Interviewer: The target is a WecB/TagA/CpsF family glycosyltransferase from Stenotrophomonas: MAGTSEAVAALQQLTALLGRRHDDWRTFKAYGERALLISFVNPHAVRMTIDRPGYASDLAGMDVLLPDGNLLAASASRQLGRVIARESFDGNSLAPEVFAFCRTHALKVALVGGVDGVAERAAAVFATEFDVDVAYARSGFFNGEGDVHACYDRLRALNVDVVICGMGAPHQERFLLGLKNSGWTGLGFTCGGYLDQALDGGVKYYPEWVNRFNLRAPYRLFREPGRLWRRYLIEYLPFVVADLRLRMARGPALPGAEP

The starting binder is a nanobody, numbered sequentially along its chain: QWQLVESGGGLVQAGGSLRLSCTASGFTVEDVIMGWYRQTAGNEREWVAFISDGGYTLYADSVKGRFTISRDNAKNTVYLQMNSLKPEDTAVYYCAALVNEDDSSVGYAYIYWGQGTPVTVSS

Structure prediction before any mutation:
């Protein structure tokens, strides 16, 4: 188990990245000139920062870093003294907005992630559901280094404007950084497990009222309470410890003291 | 050294069954995504079935309902039970390990392959 001061340092490092000023992808027009890379992190990123040297550097290489979920967003907001809004690449938040943007501007989309079959199945779902041009879809597992470079070459040759990468951390961030370094330009999004949700055509359907009123998180908690406790006890523990320590360190200012 | 050894292939009549086995050494099959691929002459290798480290399974449409992937962690072995075989299932079948381990020089996920076991389904 990482020590409390190590966890605090990791959370502070992530918060600094979340607090960076950045371009808004919604207004991005530099196609052919540069890449804008957007990634999302949840509280598990604190554990990743501790356990994997270089992970914070991978995240720093993203042009935009957004908090996925309320816990990290709230912690970052408290630390920075301003609202850091949560954002998720999922069907009830960012994904439909990104695909509508792609449709409106006639952008070519590529999907990279999952085991074989996943990205292709997701492409069929997204082309039908969002009326977008998915020009390329492939697995996030590569047959050697040459396969990775061939993928970069293919994305450039097809003039792909938007890449949605669902390989999980840190692979998805490293893939997008390598793609940018290869000379590709456009918008790159990480999406974690989003592509896998289309895996069996039975992406867990939430009742329409759950989706309509943004109740996915409470709905899943009600259905899967044991999974929630495992998340807190195993995946999120370094974040919880660090966040609590930072909250406790905010004692009242001494009378007459100026920050 | 990571190794995957397939066995159980052979000649079978249409409608018959075979069970392929893939025994791993150098790593634990429950720690990675394991899969089966197949390849016919002159064609690209195509995926057949996967089993995740958590036990979730996925099948190609052409085999769904006929093939079953399973895992025996005690024997470090993955199986492909192939029922209701068709001549179209004739191929060399490969076991694969899809690995997410961080390599200090690369950091990409890779596929490790077995040597293959031929399956022939006669009419």
């Amino acid at each position: 188990m990482a020590g409390t001061s190590e966890a605090v340092a990791a959370l502070q490092q992530l918060t600094a990245l979340l607090g960076r000023r950045h371009d808004d992808w919604r207004t991005f027009k530099a196609y052919g000139e540069r890449a804008l890379l957007i990634s999302f992190v949840n509280p598990h990123a604190v554990r990743m920062t501790i356990d994997r040297p270089g992970y914070a550097s991978d995240l720093a290489g993203m042009d935009v870093l957004l908090p996925d979920g309320n816990l990290l967003a709230a912690s970052a907001s408290r630390q920075l003294g301003r609202v850091i809004a949560r954002e998720s690449f999922d069907g009830n938040s960012l994904a439909p907005e990104v695909f509508a943007f792609c449709r409106t501007h006639a952008l070519k989309v590529a999907l990279v992630g999952g085991v074989d079959g996943v990205a292709e199945r997701a492409a069929a779902v997204f082309a039908t559901e969002f009326d977008v041009d998915v020009a390329y879809a492939r697995s996030g597992f590569f047959n050697g280094e040459g396969d990775v470079h061939a993928c970069y070459d293919r994305l450039r040759a097809l003039n792909v404007d938007v890449v949605i990468c669902g390989m999980g951390a840190p692979h998805q961030e490293r893939f997008l950084l390598g793609l940018k370094n290869s000379g590709w330009t456009g918008l790159g999004f990480t999406c974690g497990g989003y592509l896998d949700q289309a895996l069996d055509g039975g992406v867990k359907y939430y009742p329409e009222w759950v989706n309509r009123f943004n109740l996915r998180a409470p709905y899943r908690l009600f259905r899967e309470p044991g999974r929630l406790w495992r998340r807190y006890l195993i995946e999120y523990l370094p974040f919880v410890v660090a966040d609590l320590r930072l909250r406790m360190a905010r004692g009242p200012a001494l009378p007459g003291a100026e920050p | 050294q990571w190794q995957l050894v397939e066995s159980g292939g052979g000649l079978v009549q249409a409608g018959g069954s075979l069970r392929l086995s893939c025994t791993a050494s150098g790593f634990t099959v429950e720690d990675v995504i394991m899969g089966w691929y197949r390849q016919t002459a002159g064609n690209e290798r195509e995926w057949v079935a996967f089993i995740s480290d958590g036990g979730y399974t996925l099948y190609a449409d052409s085999v769904k309902g006929r093939f079953t992937i399973s895992r025996d962690n005690a024997k470090n072995t993955v199986y492909l039970q192939m029922n209701s075989l068709k001549p179209e299932d004739t191929a060399v079948y490969y076991c694969a390990a899809l690995v997410n381990e961080d390599d200090s020089s690369v950091g990409y996920a890779y596929i490790y392959w077995g040597q293959g076991t031929p399956v022939t389904v006669s009419s």

Designer: All structures and outcomes here are computed predictions, not laboratory measurements.

Interviewer: The first trial is V99L/G107Q, in the binder's CDR3 loop. What happens?

Designer: The modelled interaction gets much weaker. Originally, V99 grazes target F141, and G107 lightly touches target H171 and R174. The mutant has no reliable placement on the target. Larger side chains may crowd the loop, but either mutation could be responsible.

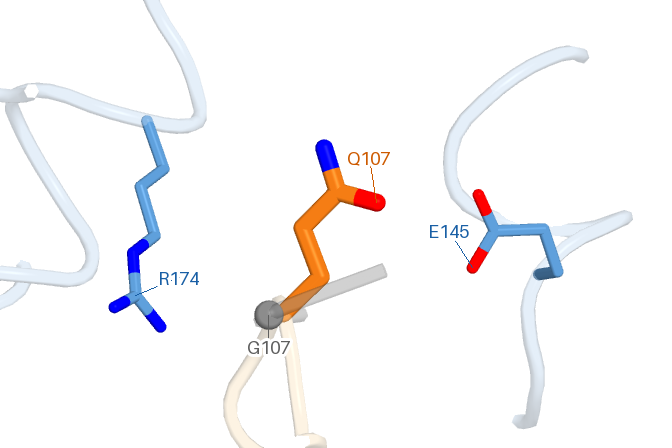
G107Q is shown with target E145 and R174, the old side chain in gray, the new in orange and target residues in blue. Dashes in these pictures mark polar contacts in a single prediction; the text goes by what most predictions agree on, which may be fewer bonds.

Interviewer: Back on the starting design, what about N100M in CDR3?

Designer: It also leaves the modelled interaction much weaker. N100 rests against target F141 and H171, and its backbone hydrogen-bonds to H171. With methionine, no dependable complex emerges, perhaps because the longer, nonpolar side chain fits poorly there.

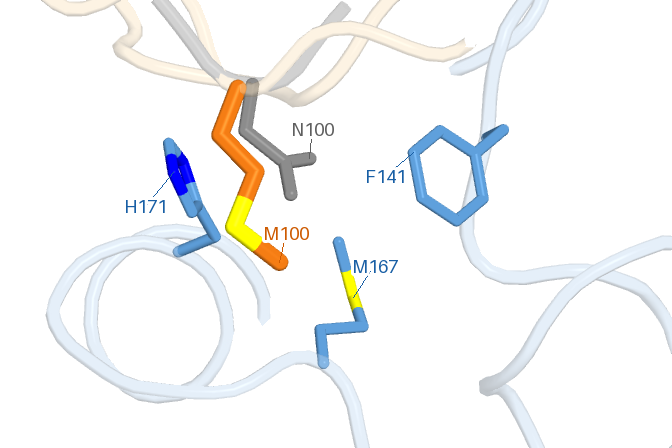
N100M is shown with target F141, M167 and H171.

Interviewer: And N100S/Y110M, in the same loop?

Designer: The modelled interaction is about unchanged, so the start remains the best design so far. S100 only brushes target F141 and H171, while M110, like the tyrosine, hardly meets target F141 and F142. Binder D102 loses its salt bridge to target R174 but gains a backbone hydrogen bond to target R52. A small polar residue seems tolerable at 100, at least in this pairing.

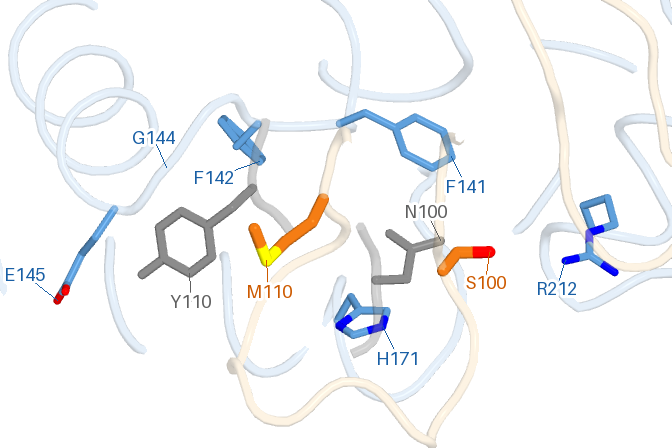
N100S/Y110M is shown with target residues including F141, F142 and H171.

Interviewer: What does L98Y/Y108Q do in CDR3?

Designer: The pair makes the modelled interaction far weaker. L98 normally lies against target V115 and F141, and Y108 against target V148; the mutant's position is uncertain. Extra bulk at 98 or loss of the ring at 108 could spoil these hydrophobic contacts.

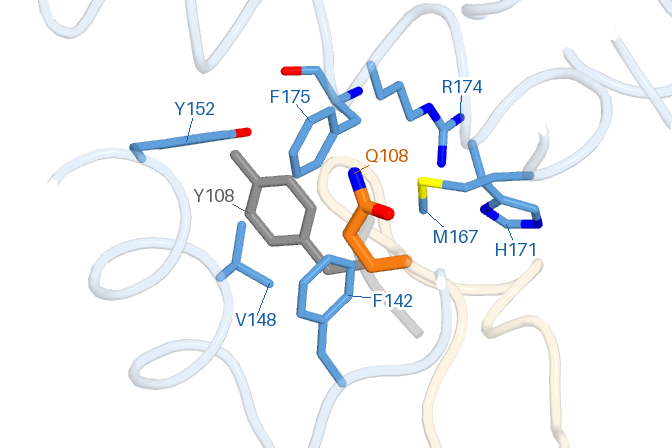
Y108Q is shown with target residues including F142, V148 and Y152.

Interviewer: How about I33R/N100S, which brings in CDR1?

Designer: Again the modelled interaction is much weaker. I33 sits on target V115 and F141, and N100 on target F141 and H171, but the mutant cannot be placed with confidence. Since S100 is tolerated alongside M110, suspicion falls on putting charged arginine against a hydrophobic patch, though this trial doesn't isolate it.

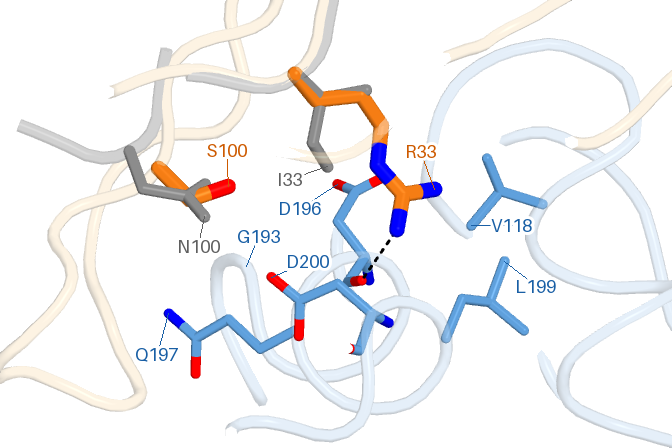
I33R/N100S is shown with target residues including V118, D196 and D200, the old binder laid onto the new pose.

Interviewer: What comes of V32Y/I111R, in CDR1 and CDR3?

Designer: The modelled interaction gets much stronger, and both mutations carry forward. I111 simply leans on target F141. R111 keeps that contact and adds a salt bridge to target D116, hydrogen bonds to target N143 and the F141 backbone, and a backbone-to-backbone hydrogen bond with target F142. These gains apparently outweigh the like charge of nearby target R138.

The binder shifts, bringing its W113 against target N143, while I33 leaves target F141 and N100 loses its backbone bond to target H171. Neither residue at 32 makes steady contact, so arginine is the likelier contributor, although the two change together.

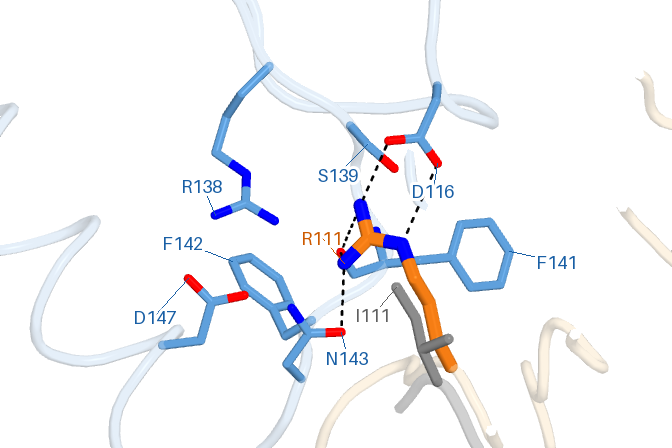
I111R is shown with target residues including D116, R138, F141, F142 and N143.

Interviewer: From that design, what does L98Y/R111T give?

Designer: A much weaker modelled interaction. No trustworthy arrangement replaces the one with L98 on target V115 and F141 and R111 in its polar network. Threonine is short and cannot form the salt bridge to target D116. Tyrosine at 98 may also hurt, as both variants carrying it fare badly.

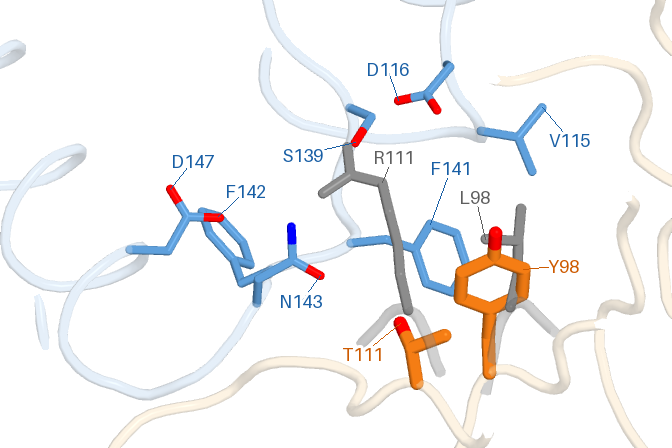
L98Y/R111T is shown with target residues including V115, D116 and F141.

Interviewer: What about A109E alone, in CDR3?

Designer: The modelled interaction weakens sharply. A109 touches target F141 and pairs its backbone with that of target F142. Glutamate keeps both contacts, reaches target M167 and H171, and hydrogen-bonds to the backbone of target G168. Those additions don't explain the loss; one possibility is the cost of partly burying a charge among nonpolar side chains.

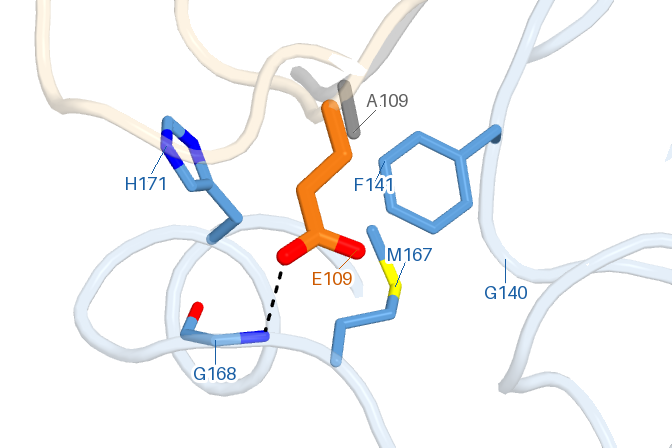
A109E is shown with target G140, F141, M167, G168 and H171.

Interviewer: And A109P at the same position?

Designer: With proline the modelled interaction gets stronger, and it joins V32Y/I111R in the best design so far. P109 retains alanine's contacts and also nestles against target G140, M167 and H171. The pose shifts, and binder N100 gives up a hydrogen bond to target H171. Proline plausibly fills much the same space as glutamate without its charge, and may stiffen the loop.

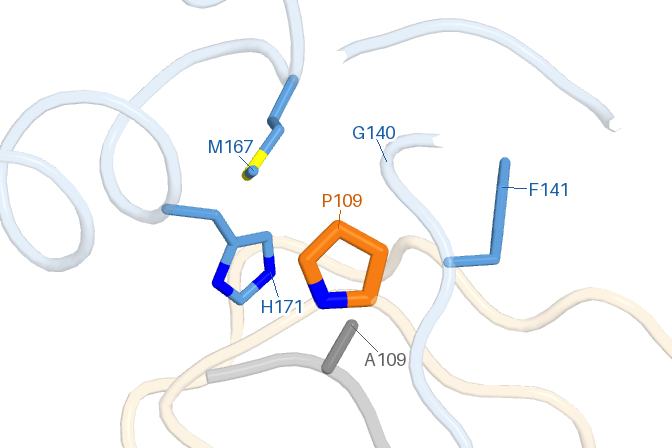
A109P is shown with target G140, F141, M167 and H171.

Interviewer: Building on that, how does N100P/R111K fare?

Designer: The modelled interaction becomes far weaker. N100, by now resting on target F141 and hydrogen-bonding to the backbone of target M167, gives way to a proline that only skims F141. K111 keeps the salt bridge to target D116, the F141 packing and the F142 backbone pairing, but lacks arginine's hydrogen bonds to target F141 and N143.

As the binder moves, its E101 meets target H171 and its P109 leaves target G140. Positive charge alone may not suffice at 111, though P100 could equally cause the loss.

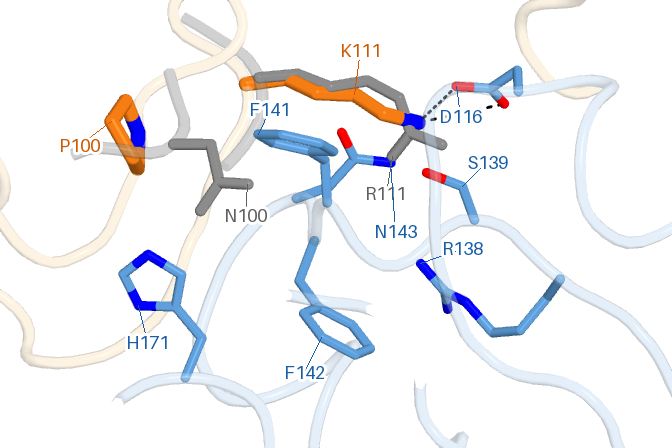
N100P/R111K is shown with target residues including D116, F141, N143 and H171.

Interviewer: What happens with V106S/R111Y, both in CDR3?

Designer: This pair greatly weakens the modelled interaction. V106 has only a glancing contact with target H171, whereas R111 links target D116 to the F141–N143 stretch. The mutant's placement is too uncertain to read. I suspect the tyrosine, which is bulky and cannot supply that salt bridge.

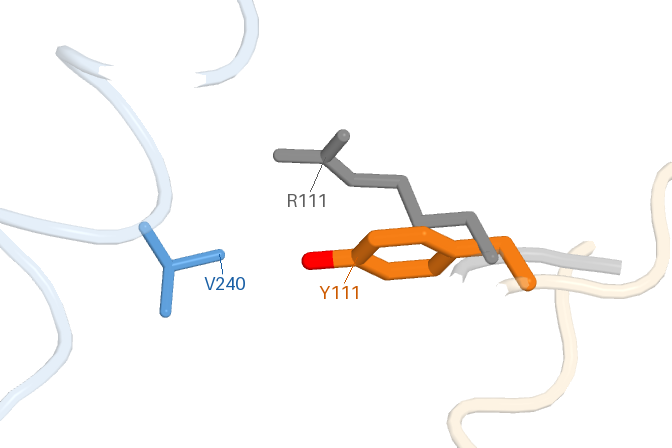
R111Y is shown with target V240, the old binder laid onto the new pose.

Interviewer: And L98A by itself?

Designer: The modelled interaction gets weaker, though less drastically. Leucine spans target V115 and F141, while alanine reaches only F141. Also lost are binder F50's contact with target D116, R111's backbone bond with target F142, and W113's hydrogen bond to target N143. Leucine's bulk seems to help seat the surrounding interface.

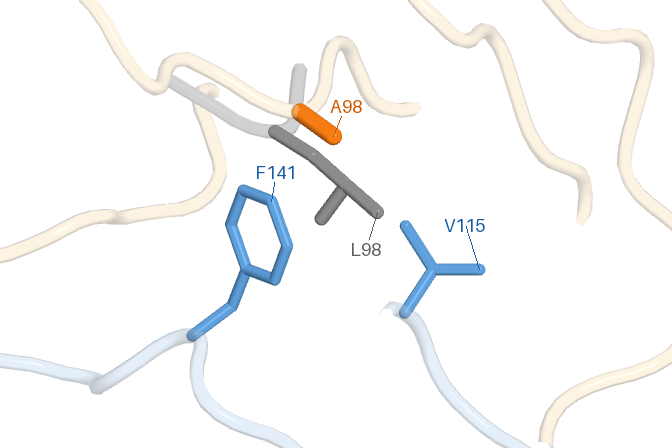
L98A is shown with target V115 and F141.

Interviewer: What does R111G do alone?

Designer: It makes the modelled interaction much weaker. Glycine has no side chain to reach target D116, F141 or N143, and the binder finds no convincing position. This single change shows that the prediction depends on residue 111, probably through arginine's contacts, although added flexibility could matter too.

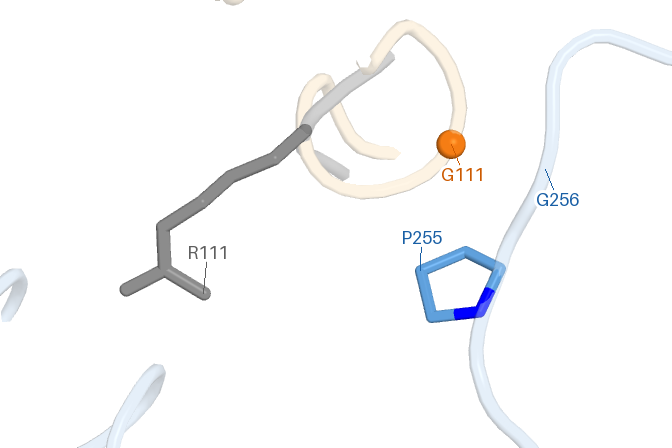
R111G is shown with target P255 and G256, the old binder laid onto the new pose.

Interviewer: How about D53K/S104A, in CDR2 and CDR3?

Designer: The modelled interaction holds roughly steady, and neither mutation is kept. D53 just grazes target R220, while K53 and both residues at 104 make no lasting contact. Binder W113 stops resting against target N143, with little apparent cost. Both mutated positions seem peripheral.

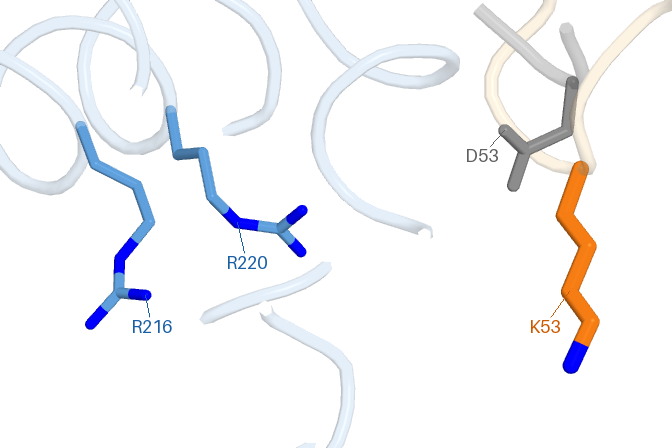
D53K is shown with target R216 and R220.

Interviewer: Which design is best overall?

Designer: V32Y/A109P/I111R, whose modelled interaction is much stronger than the start's, with moderate confidence in the predicted interface: QWQLVESGGGLVQAGGSLRLSCTASGFTVEDYIMGWYRQTAGNEREWVAFISDGGYTLYADSVKGRFTISRDNAKNTVYLQMNSLKPEDTAVYYCAALVNEDDSSVGYPYRYWGQGTPVTVSS

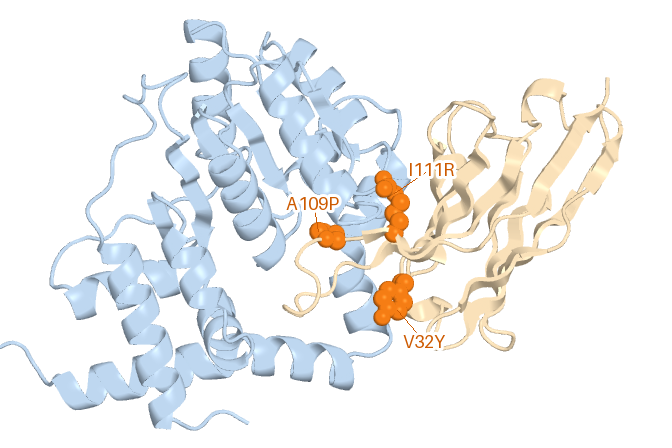
The whole final complex is shown with the target pale blue, the binder pale orange and side chains that differ from the start as orange spheres.

Interviewer: So what does this target want from a binder?

Designer: The predictions favor hydrophobic cover for target V115 and F141, bordered by polar contacts. In CDR3, that means arginine at 111 to join target D116 to the F141–N143 loop, compact, uncharged proline at 109, and medium-sized leucine at 98. A small polar residue appears to suit 100, while binder Y108 lies against target F142 and V148, and binder D102 pairs with target R52.

Outside CDR3, the binder's I33 and F50 cover target V115. Its framework contributes Y37 and W47 at target D116, D61 at target R121, and W113 at target N143, though none of these is tested alone.

The predictions disfavor glutamate at 109, alanine at 98 and losing arginine at 111. They also disfavor methionine at 100 and, less certainly because those mutations come in pairs, tyrosine at 98, proline at 100, arginine at 33 and added bulk at 99 and 107.